Scientist: The target is a small nuclear ribonucleoprotein (SnRNP)-like protein from Runella: MSKRLVKISLNDLPAHANELIGKTVNVVLKSNQTFYGQCERIENAFFVLRDFRKHAHQLAFTQIESVIYDKSATF

The starting nanobody, numbered sequentially, is: QVQLVESGGGSVQAGGSLRLSCVASGDVDSIAMMGWFRQAPGKEREGVAALVVSFDYPYYADSVKGRFTVSLDNAKNTVYLQMNSLKPEDTALYYCAASKYLAKNPFSASEYGYWGQGTQVTVSA

In silico complex, binder last:
């Protein structure tokens, strides 16, 4: 059956904050780089993502194209 | 640190309008989210409206949708709450709040680390 992938543009990020915080996501940058990890927190100018190696990445809003997550992928 | 000062409260008759202001000072560039809360005597403090600063994105409680508007003047570090079609049940002490993080629940007071002293709004029948 179809996957429940949600692609959120940067401008829509606030509408999805309650679903994103704590969830594992892909953050796609305007450069086409992709970061995979948990949304740890969202600050005024940064999306903070914790990867599988427990390294924190501060991804500036100015660099972000979109955020992708699977609604059904919580566990 | 962040300091918040509310103003613009007062007394109006039902159907009237007021505009509240919240001036932020200190480390204002770190503020991710501003919220408006209210507390009537004998009741719990409740979230009314909120604004995600970087996105100019508003949230409204169902009880105020269509009547209240939150907005930001970045040049003055001031958030406004325009309150129209006021009802007696809007009578409360109104607080401005701020957080350095986007809240999971924008109406949860525990998500906000900085608070003003409040401004009284009284709406008579």
């Amino acid at each position: 059956m179809s996957k429940r992938l949600v692609k959120i543009s940067l401008n829509d990020l606030p509408a999805h904050a309650n679903e994103l915080i704590g969830k594992t996501v892909n953050v796609v940058l305007k450069s086409n780089q992709t970061f995979y990890g948990q949304c740890e927190r969202i600050e005024n100018a940064f999306f903070v993502l914790r990867d599988f190696r427990k390294h924190a990445h501060q991804l500036a809003f100015t660099q972000i194209e979109s955020v992708i997550y699977d609604k059904s992928a919580t566990f | 640190q962040v300091q918040l000062v509310e103003s613009g409260g007062g007394s109006v008759q039902a159907g009237g309008s007021l505009r509240l202001s919240c001036v932020a000072s200190g480390d204002v560039d770190s503020i991710a989210m501003m919220g408006w809360f209210r507390q009537a005597p004998g009741k719990e403090r409740e979230g009314v409206a909120a604004l995600v600063v970087s996105f100019d994105y508003p949230y409204y409680a169902d009880s105020v949708k269509g009547r209240f508007t939150v907005s930001l003047d970045n040049a003055k570090n001031t958030v406004y709450l325009q309150m129209n079609s006021l009802k007696p049940e809007d009578t409360a002490l109104y607080y401005c709040a701020a957080s350095k993080y986007l809240a999971k629940n924008p109406f949860s007071a525990s998500e906000y680390g900085y608070w003003g002293q409040g401004t009284q709004v009284t709406v008579s029948a």

Where do they meet?

Colleague: The target offers a helical stretch from Leu10 to Asn18, nearby Ile21, a strand from Arg41 to Glu43, loop residues Asn44 and Ala45, and helical Phe61 and Thr62. Every structure and binding outcome here comes from computation rather than experiment.

Scientist: The first round is F55W/Y57L, in CDR2. Binder Phe55 rests against target Leu10, Asn11, Leu13, Pro14 and Phe61, and Tyr57 against Pro14 and Ala15. Keep it or drop it?

Colleague: Drop it; predicted binding suffers badly. No reliable arrangement emerges. Tryptophan may crowd the patch, or leucine may cover too little, but the substitutions can't be separated.

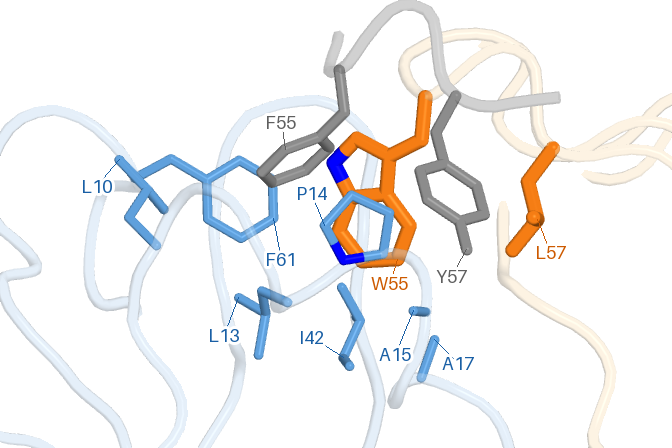
F55W/Y57L near target Leu10, Leu13, Pro14, Ala15 and Phe61, with old side chains gray, new ones orange and target residues blue. These views use one predicted model apiece and draw its polar contacts as dashes; the text goes by what most predictions agree on, which may be fewer bonds.

Scientist: In Y59L/Y101M, binder Tyr59 starts out hydrogen-bonded to target Pro14's backbone, and CDR3's Tyr101 lies against target Arg41 and Glu43. Improvement or regression?

Colleague: A large predicted regression, so it's dropped. The nanobody can't be placed with confidence, and which substitution is responsible is unclear.

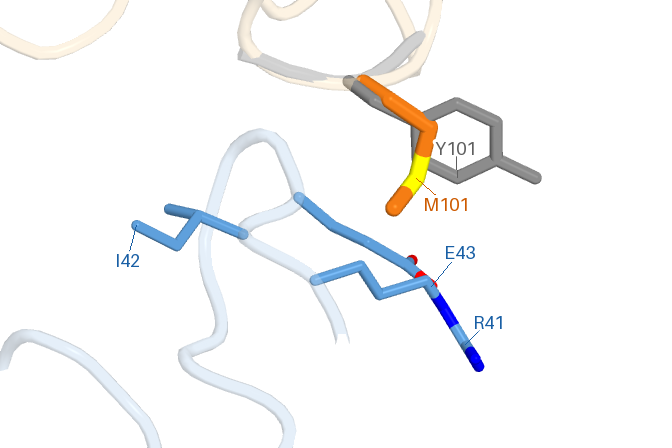
Y101M laid onto the earlier design's pose, near target Arg41, Ile42 and Glu43.

Scientist: Binder Ser54 hydrogen-bonds to target Asn44, including its backbone, and touches Phe61. Does S54Q strengthen or weaken the complex?

Colleague: It weakens the modelled complex greatly, so serine stays. Placement is again uncertain. Perhaps the longer, flexible glutamine can't reproduce serine's close hydrogen bonds and offers little in exchange.

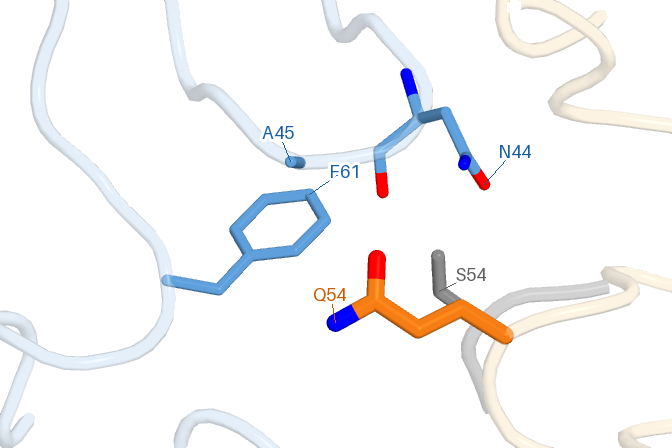
S54Q laid onto the earlier design's pose, near target Asn44, Ala45 and Phe61.

Scientist: CDR3's Leu102 touches target Ile42, and their backbones share a hydrogen bond. Does L102F make the nanobody bind better?

Colleague: Yes, predicted binding goes up, and this becomes the working design. Phe102 keeps both interactions and also reaches target Pro14, Ala17 and Phe61, though binder Ser54 loses a hydrogen bond to Asn44. The ring probably fills a hydrophobic hollow that leucine leaves partly empty.

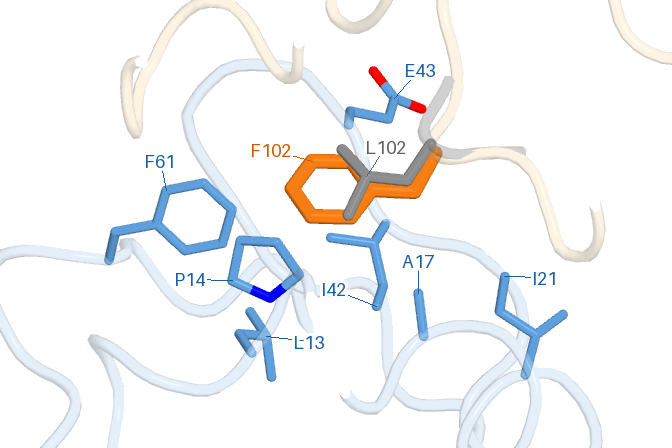
L102F among target Leu13, Pro14, Ala17, Ile42 and Phe61.

Scientist: Binder Ser54 now touches target Asn44 and hydrogen-bonds to its backbone. Does S54Y bring stronger binding?

Colleague: Yes, stronger binding is predicted, and it's carried forward. Tyr54 gives up the hydrogen bond but lies against target Asn44, Ala45 and Phe61, while binder Ala32 gains contact with Glu43. A broad, rigid ring seems to repay that loss by covering surface, as glutamine may not.

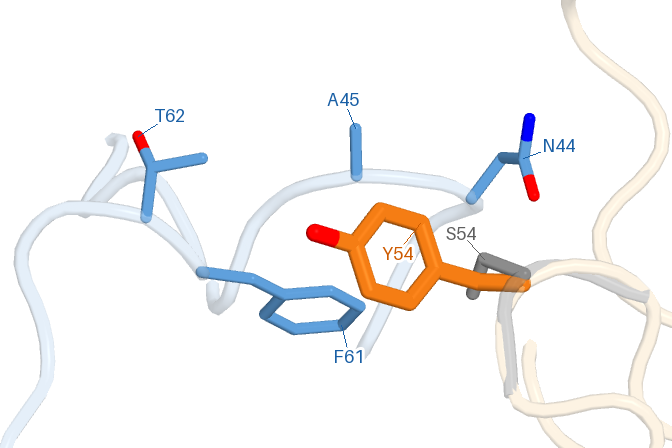
S54Y beside target Asn44, Ala45, Phe61 and Thr62.

Scientist: Y54L/F102H replaces the binder's ring on target Asn44, Ala45 and Phe61, and its ring on Pro14, Ala17, Ile42 and Phe61. Would you keep it?

Colleague: No; computed binding suffers severely, with no trustworthy placement. Leucine lacks the flat face and histidine brings polarity to a greasy hollow; either or both could matter.

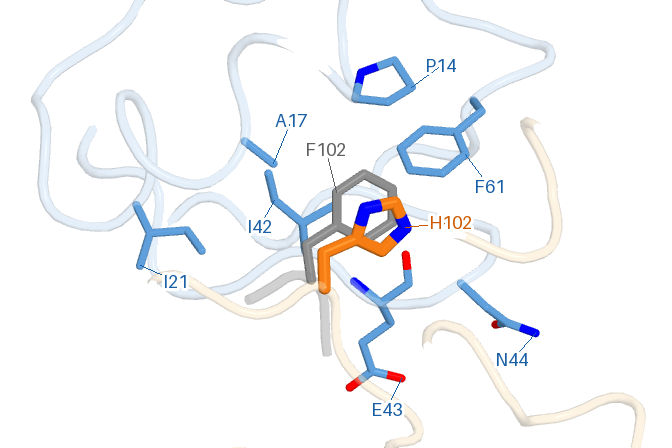
F102H near target Pro14, Ala17, Ile42 and Phe61.

Scientist: Binder Tyr101 leans on target Arg41 and Glu43. Is Y101P an improvement or a regression?

Colleague: A predicted regression, so tyrosine stays. Pro101 only grazes the strand, and binder Phe102 loses target Phe61. Proline likely lacks the reach, and its constrained backbone may shift its neighbor.

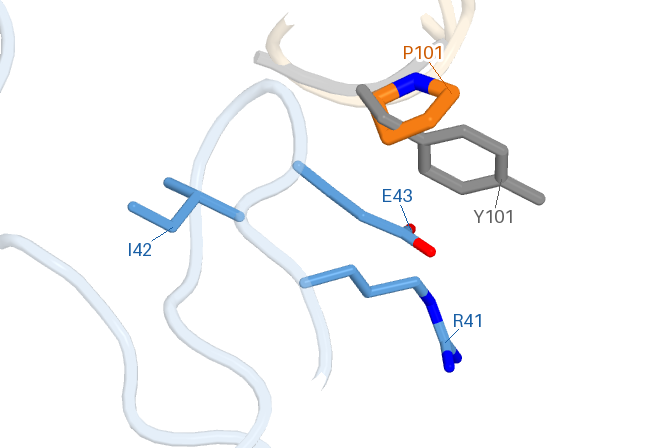
Y101P opposite target Arg41, Ile42 and Glu43.

Scientist: Next is M33E/F102W. CDR1's Met33 has no lasting target contact, while binder Phe102 meets target Pro14, Ala17, Ile42 and Phe61. Stronger or weaker?

Colleague: Stronger in the prediction, so both enter the working design. Trp102 retains those contacts and the backbone hydrogen bond, and adds target Leu13, which binder Phe55 loses. Glu33 makes no steady contact either. Fuller packing by tryptophan is plausible, but the gain belongs to the pair.

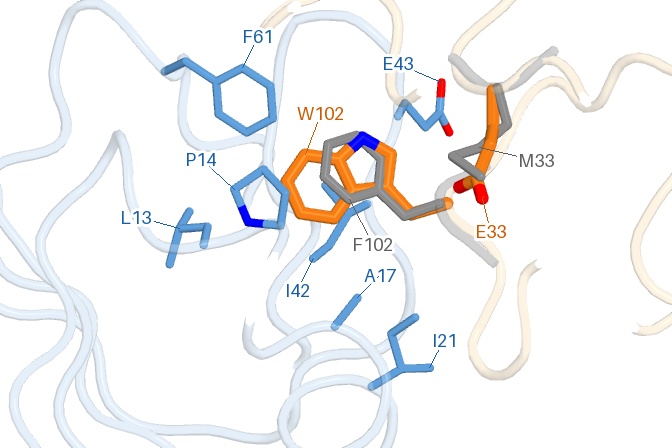
M33E/F102W with target Leu13, Pro14, Ala17, Ile42 and Phe61.

Scientist: CDR1's Ala32 sits against target Glu43 and Asn44. Does A32T bind better?

Colleague: No, it's predicted to bind worse, and alanine stays. Thr32 keeps those contacts and adds a hydrogen bond to Asn44's backbone, but binder Val52 loses target Pro14. The branched side chain may nudge the nanobody out of its fit.

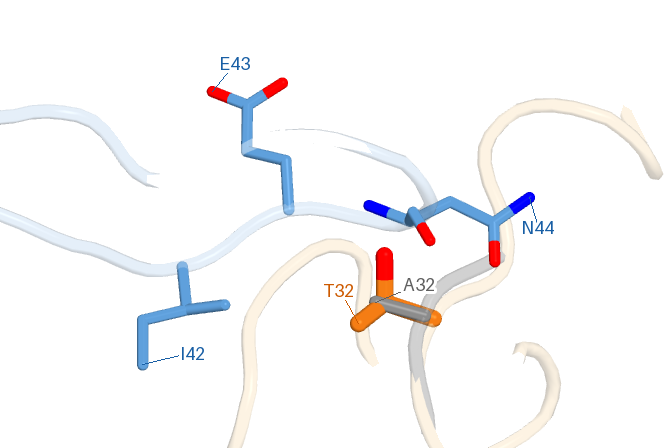
A32T beside target Ile42, Glu43 and Asn44.

Scientist: CDR3's Lys100 only brushes target Ile42, Glu43 and Asn44. Does K100R give stronger binding?

Colleague: No; predicted binding about matches the working design, which stands. Arginine is equally peripheral and keeps the charge, so presumably little changes.

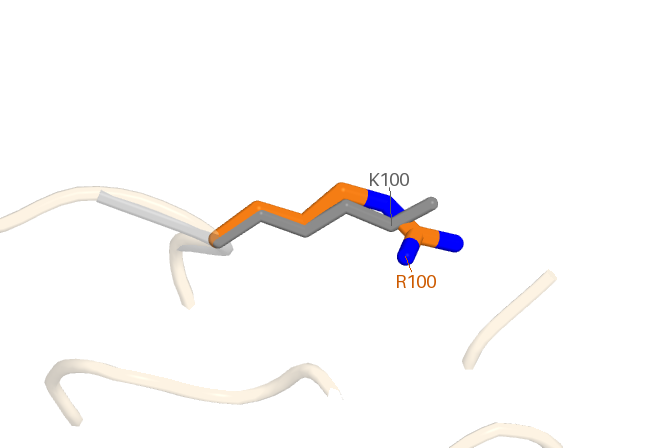
K100R, with no target residue close enough to draw.

Scientist: In Y54K/A103K, binder Tyr54 covers target Asn44, Ala45 and Phe61, and Ala103 skims Ala17 and Ile21. Keep or drop?

Colleague: Drop it; expected binding suffers. Lys54 holds only Phe61, and Lys103 remains marginal. Losing the ring's coverage is a likely cause, though Lys103 could contribute.

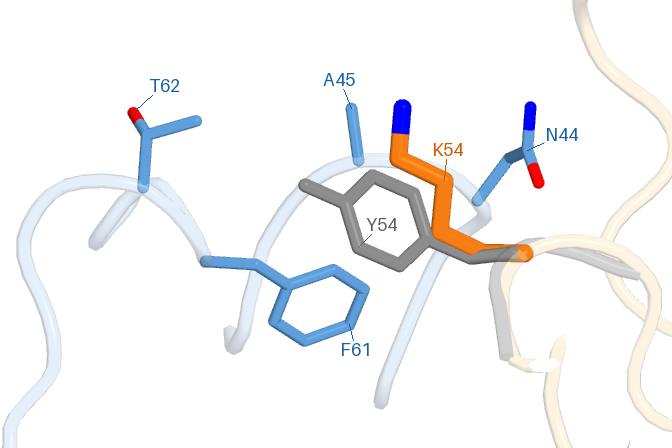
Y54K near target Asn44, Ala45, Phe61 and Thr62.

Scientist: CDR1's Asp29 hydrogen-bonds to target Asn44 through its own backbone. Is D29L an improvement or a regression?

Colleague: Neither; it's predicted to perform on par, and aspartate stays. Leu29 makes the same bond, which probably explains why the side chain matters little.

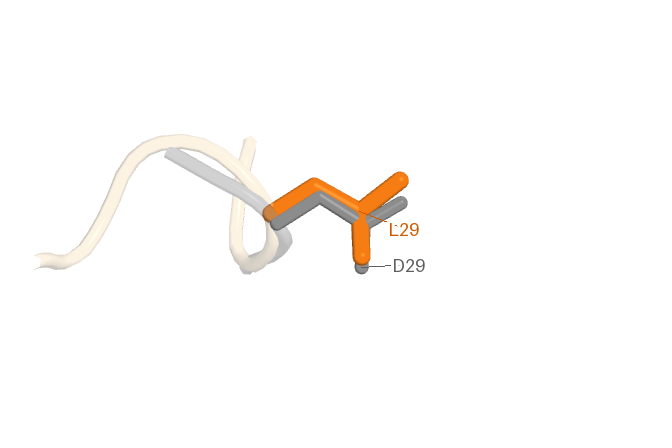
D29L, with no target residue near enough to show.

Scientist: For Y59D/A103S, binder Tyr59 touches target Pro14 and hydrogen-bonds to its backbone, while Ala103 is at the fringe of Ala17 and Ile21. Does this strengthen or weaken the complex?

Colleague: Neither, by prediction, so it isn't adopted. Asp59 has no persistent contact, Ser103 stays marginal, and binder Lys104 gains target Ile21. Tyr59's bond looks dispensable here, unless that gain compensates, so losing it may not explain the Y59L/Y101M result.

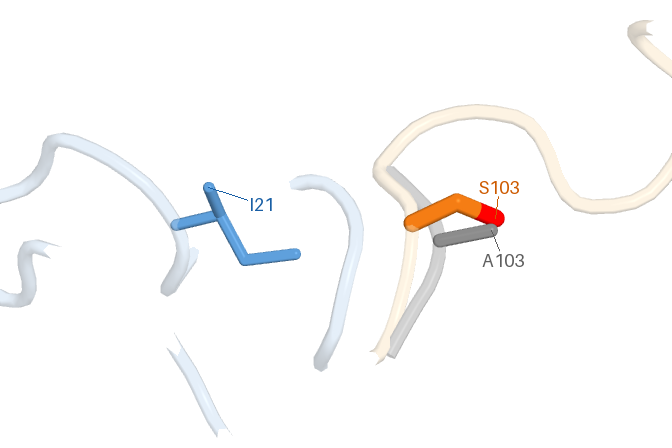
A103S near target Ile21.

Scientist: Back to binder Tyr101, against target Arg41 and Glu43. Does Y101R help?

Colleague: No, computed binding stays about the same, and tyrosine remains. Arg101 lies against Arg41, bringing like charges close. Its long, flat-ended side chain may supply enough packing to compensate, which proline couldn't.

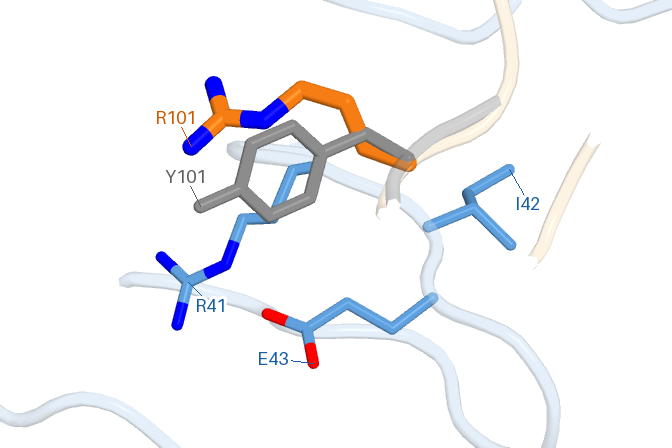
Y101R beside target Arg41, Ile42 and Glu43.

Scientist: CDR2's Val53 hardly reaches target Asn44. Does V53T produce stronger binding?

Colleague: No; it roughly matches the working design in the prediction, so valine stays. Thr53 forms a hydrogen bond to Asn44, but that may merely replace bonds to water.

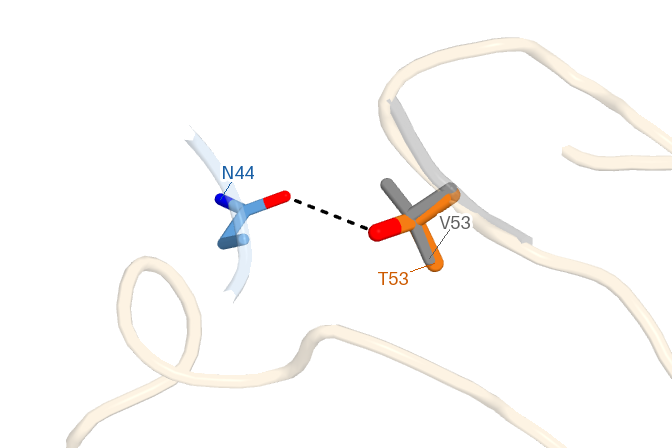
V53T near target Asn44.

Scientist: And V53L, at that same glancing contact with target Asn44? Keep or drop?

Colleague: Either way; predicted binding hardly shifts, and valine is retained. Leu53 also just grazes Asn44, suggesting there's little here for extra hydrophobic bulk to cover.

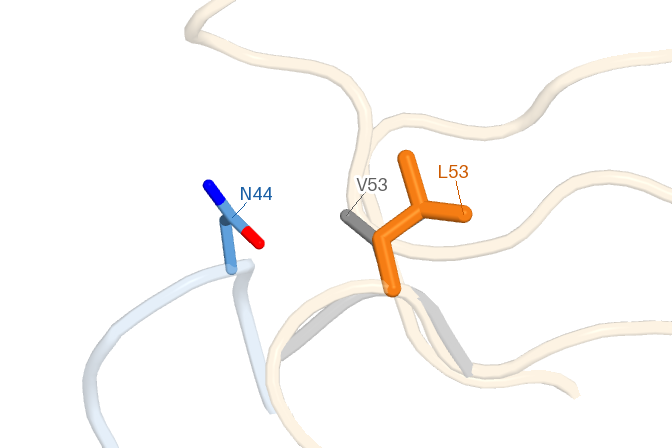
V53L near target Asn44.

Scientist: Binder Trp102 contacts target Leu13, Pro14, Ala17, Ile42 and Phe61. Is W102L an improvement or a regression?

Colleague: A predicted regression, so tryptophan stays. Leu102 keeps only Ile42 and the backbone hydrogen bond. With Glu33 unchanged, this supports a large ring over leucine, though it doesn't rank tryptophan against phenylalanine.

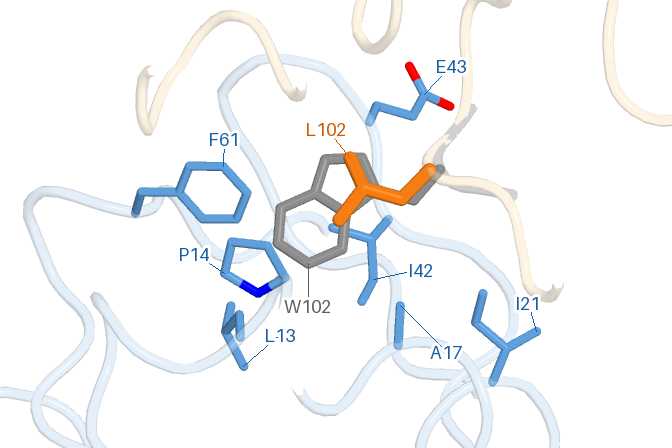
W102L among target Leu13, Pro14, Ala17, Ile42 and Phe61.

Scientist: Which design is best overall?

Colleague: The one carrying M33E/S54Y/L102W, predicted to bind far better than the start, with a confidently modelled interface: QVQLVESGGGSVQAGGSLRLSCVASGDVDSIAEMGWFRQAPGKEREGVAALVVYFDYPYYADSVKGRFTVSLDNAKNTVYLQMNSLKPEDTALYYCAASKYWAKNPFSASEYGYWGQGTQVTVSA

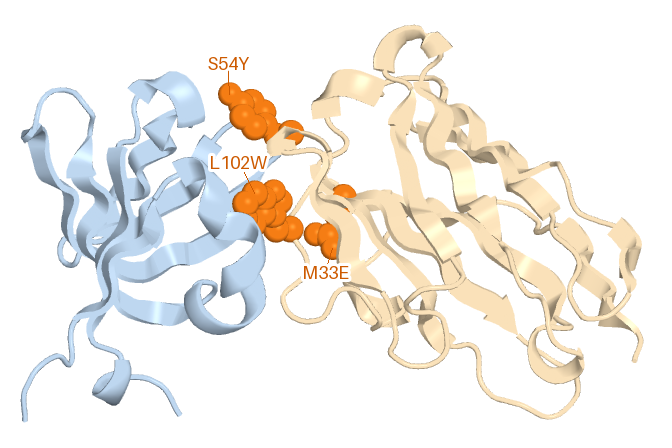
The whole final complex, target pale blue and binder pale orange, with side chains that differ from the start as orange spheres.

Scientist: What does this target want from a binder?

Colleague: The predictions favor aromatic coverage. Binder position 102 wants a large hydrophobic ring between target Leu13, Pro14, Ala17, Ile42 and Phe61, with its backbone bonded to Ile42. Position 54 favors tyrosine across target Asn44, Ala45 and Phe61. Binder Phe55 and Tyr57 cover the helix around Pro14 and seem worth preserving, though they're only changed together. Position 101 accepts tyrosine or arginine against target Arg41, and position 32 prefers small alanine to threonine. Binder positions 29, 53 and 100 tolerate the substitutions tried.

The predictions argue against glutamine at 54, proline at 101 and leucine at 102, and less certainly against leucine or lysine at 54 and histidine at 102. Avoid relying on extra hydrogen bonds to target Asn44, since neither threonine substitution improves predicted binding.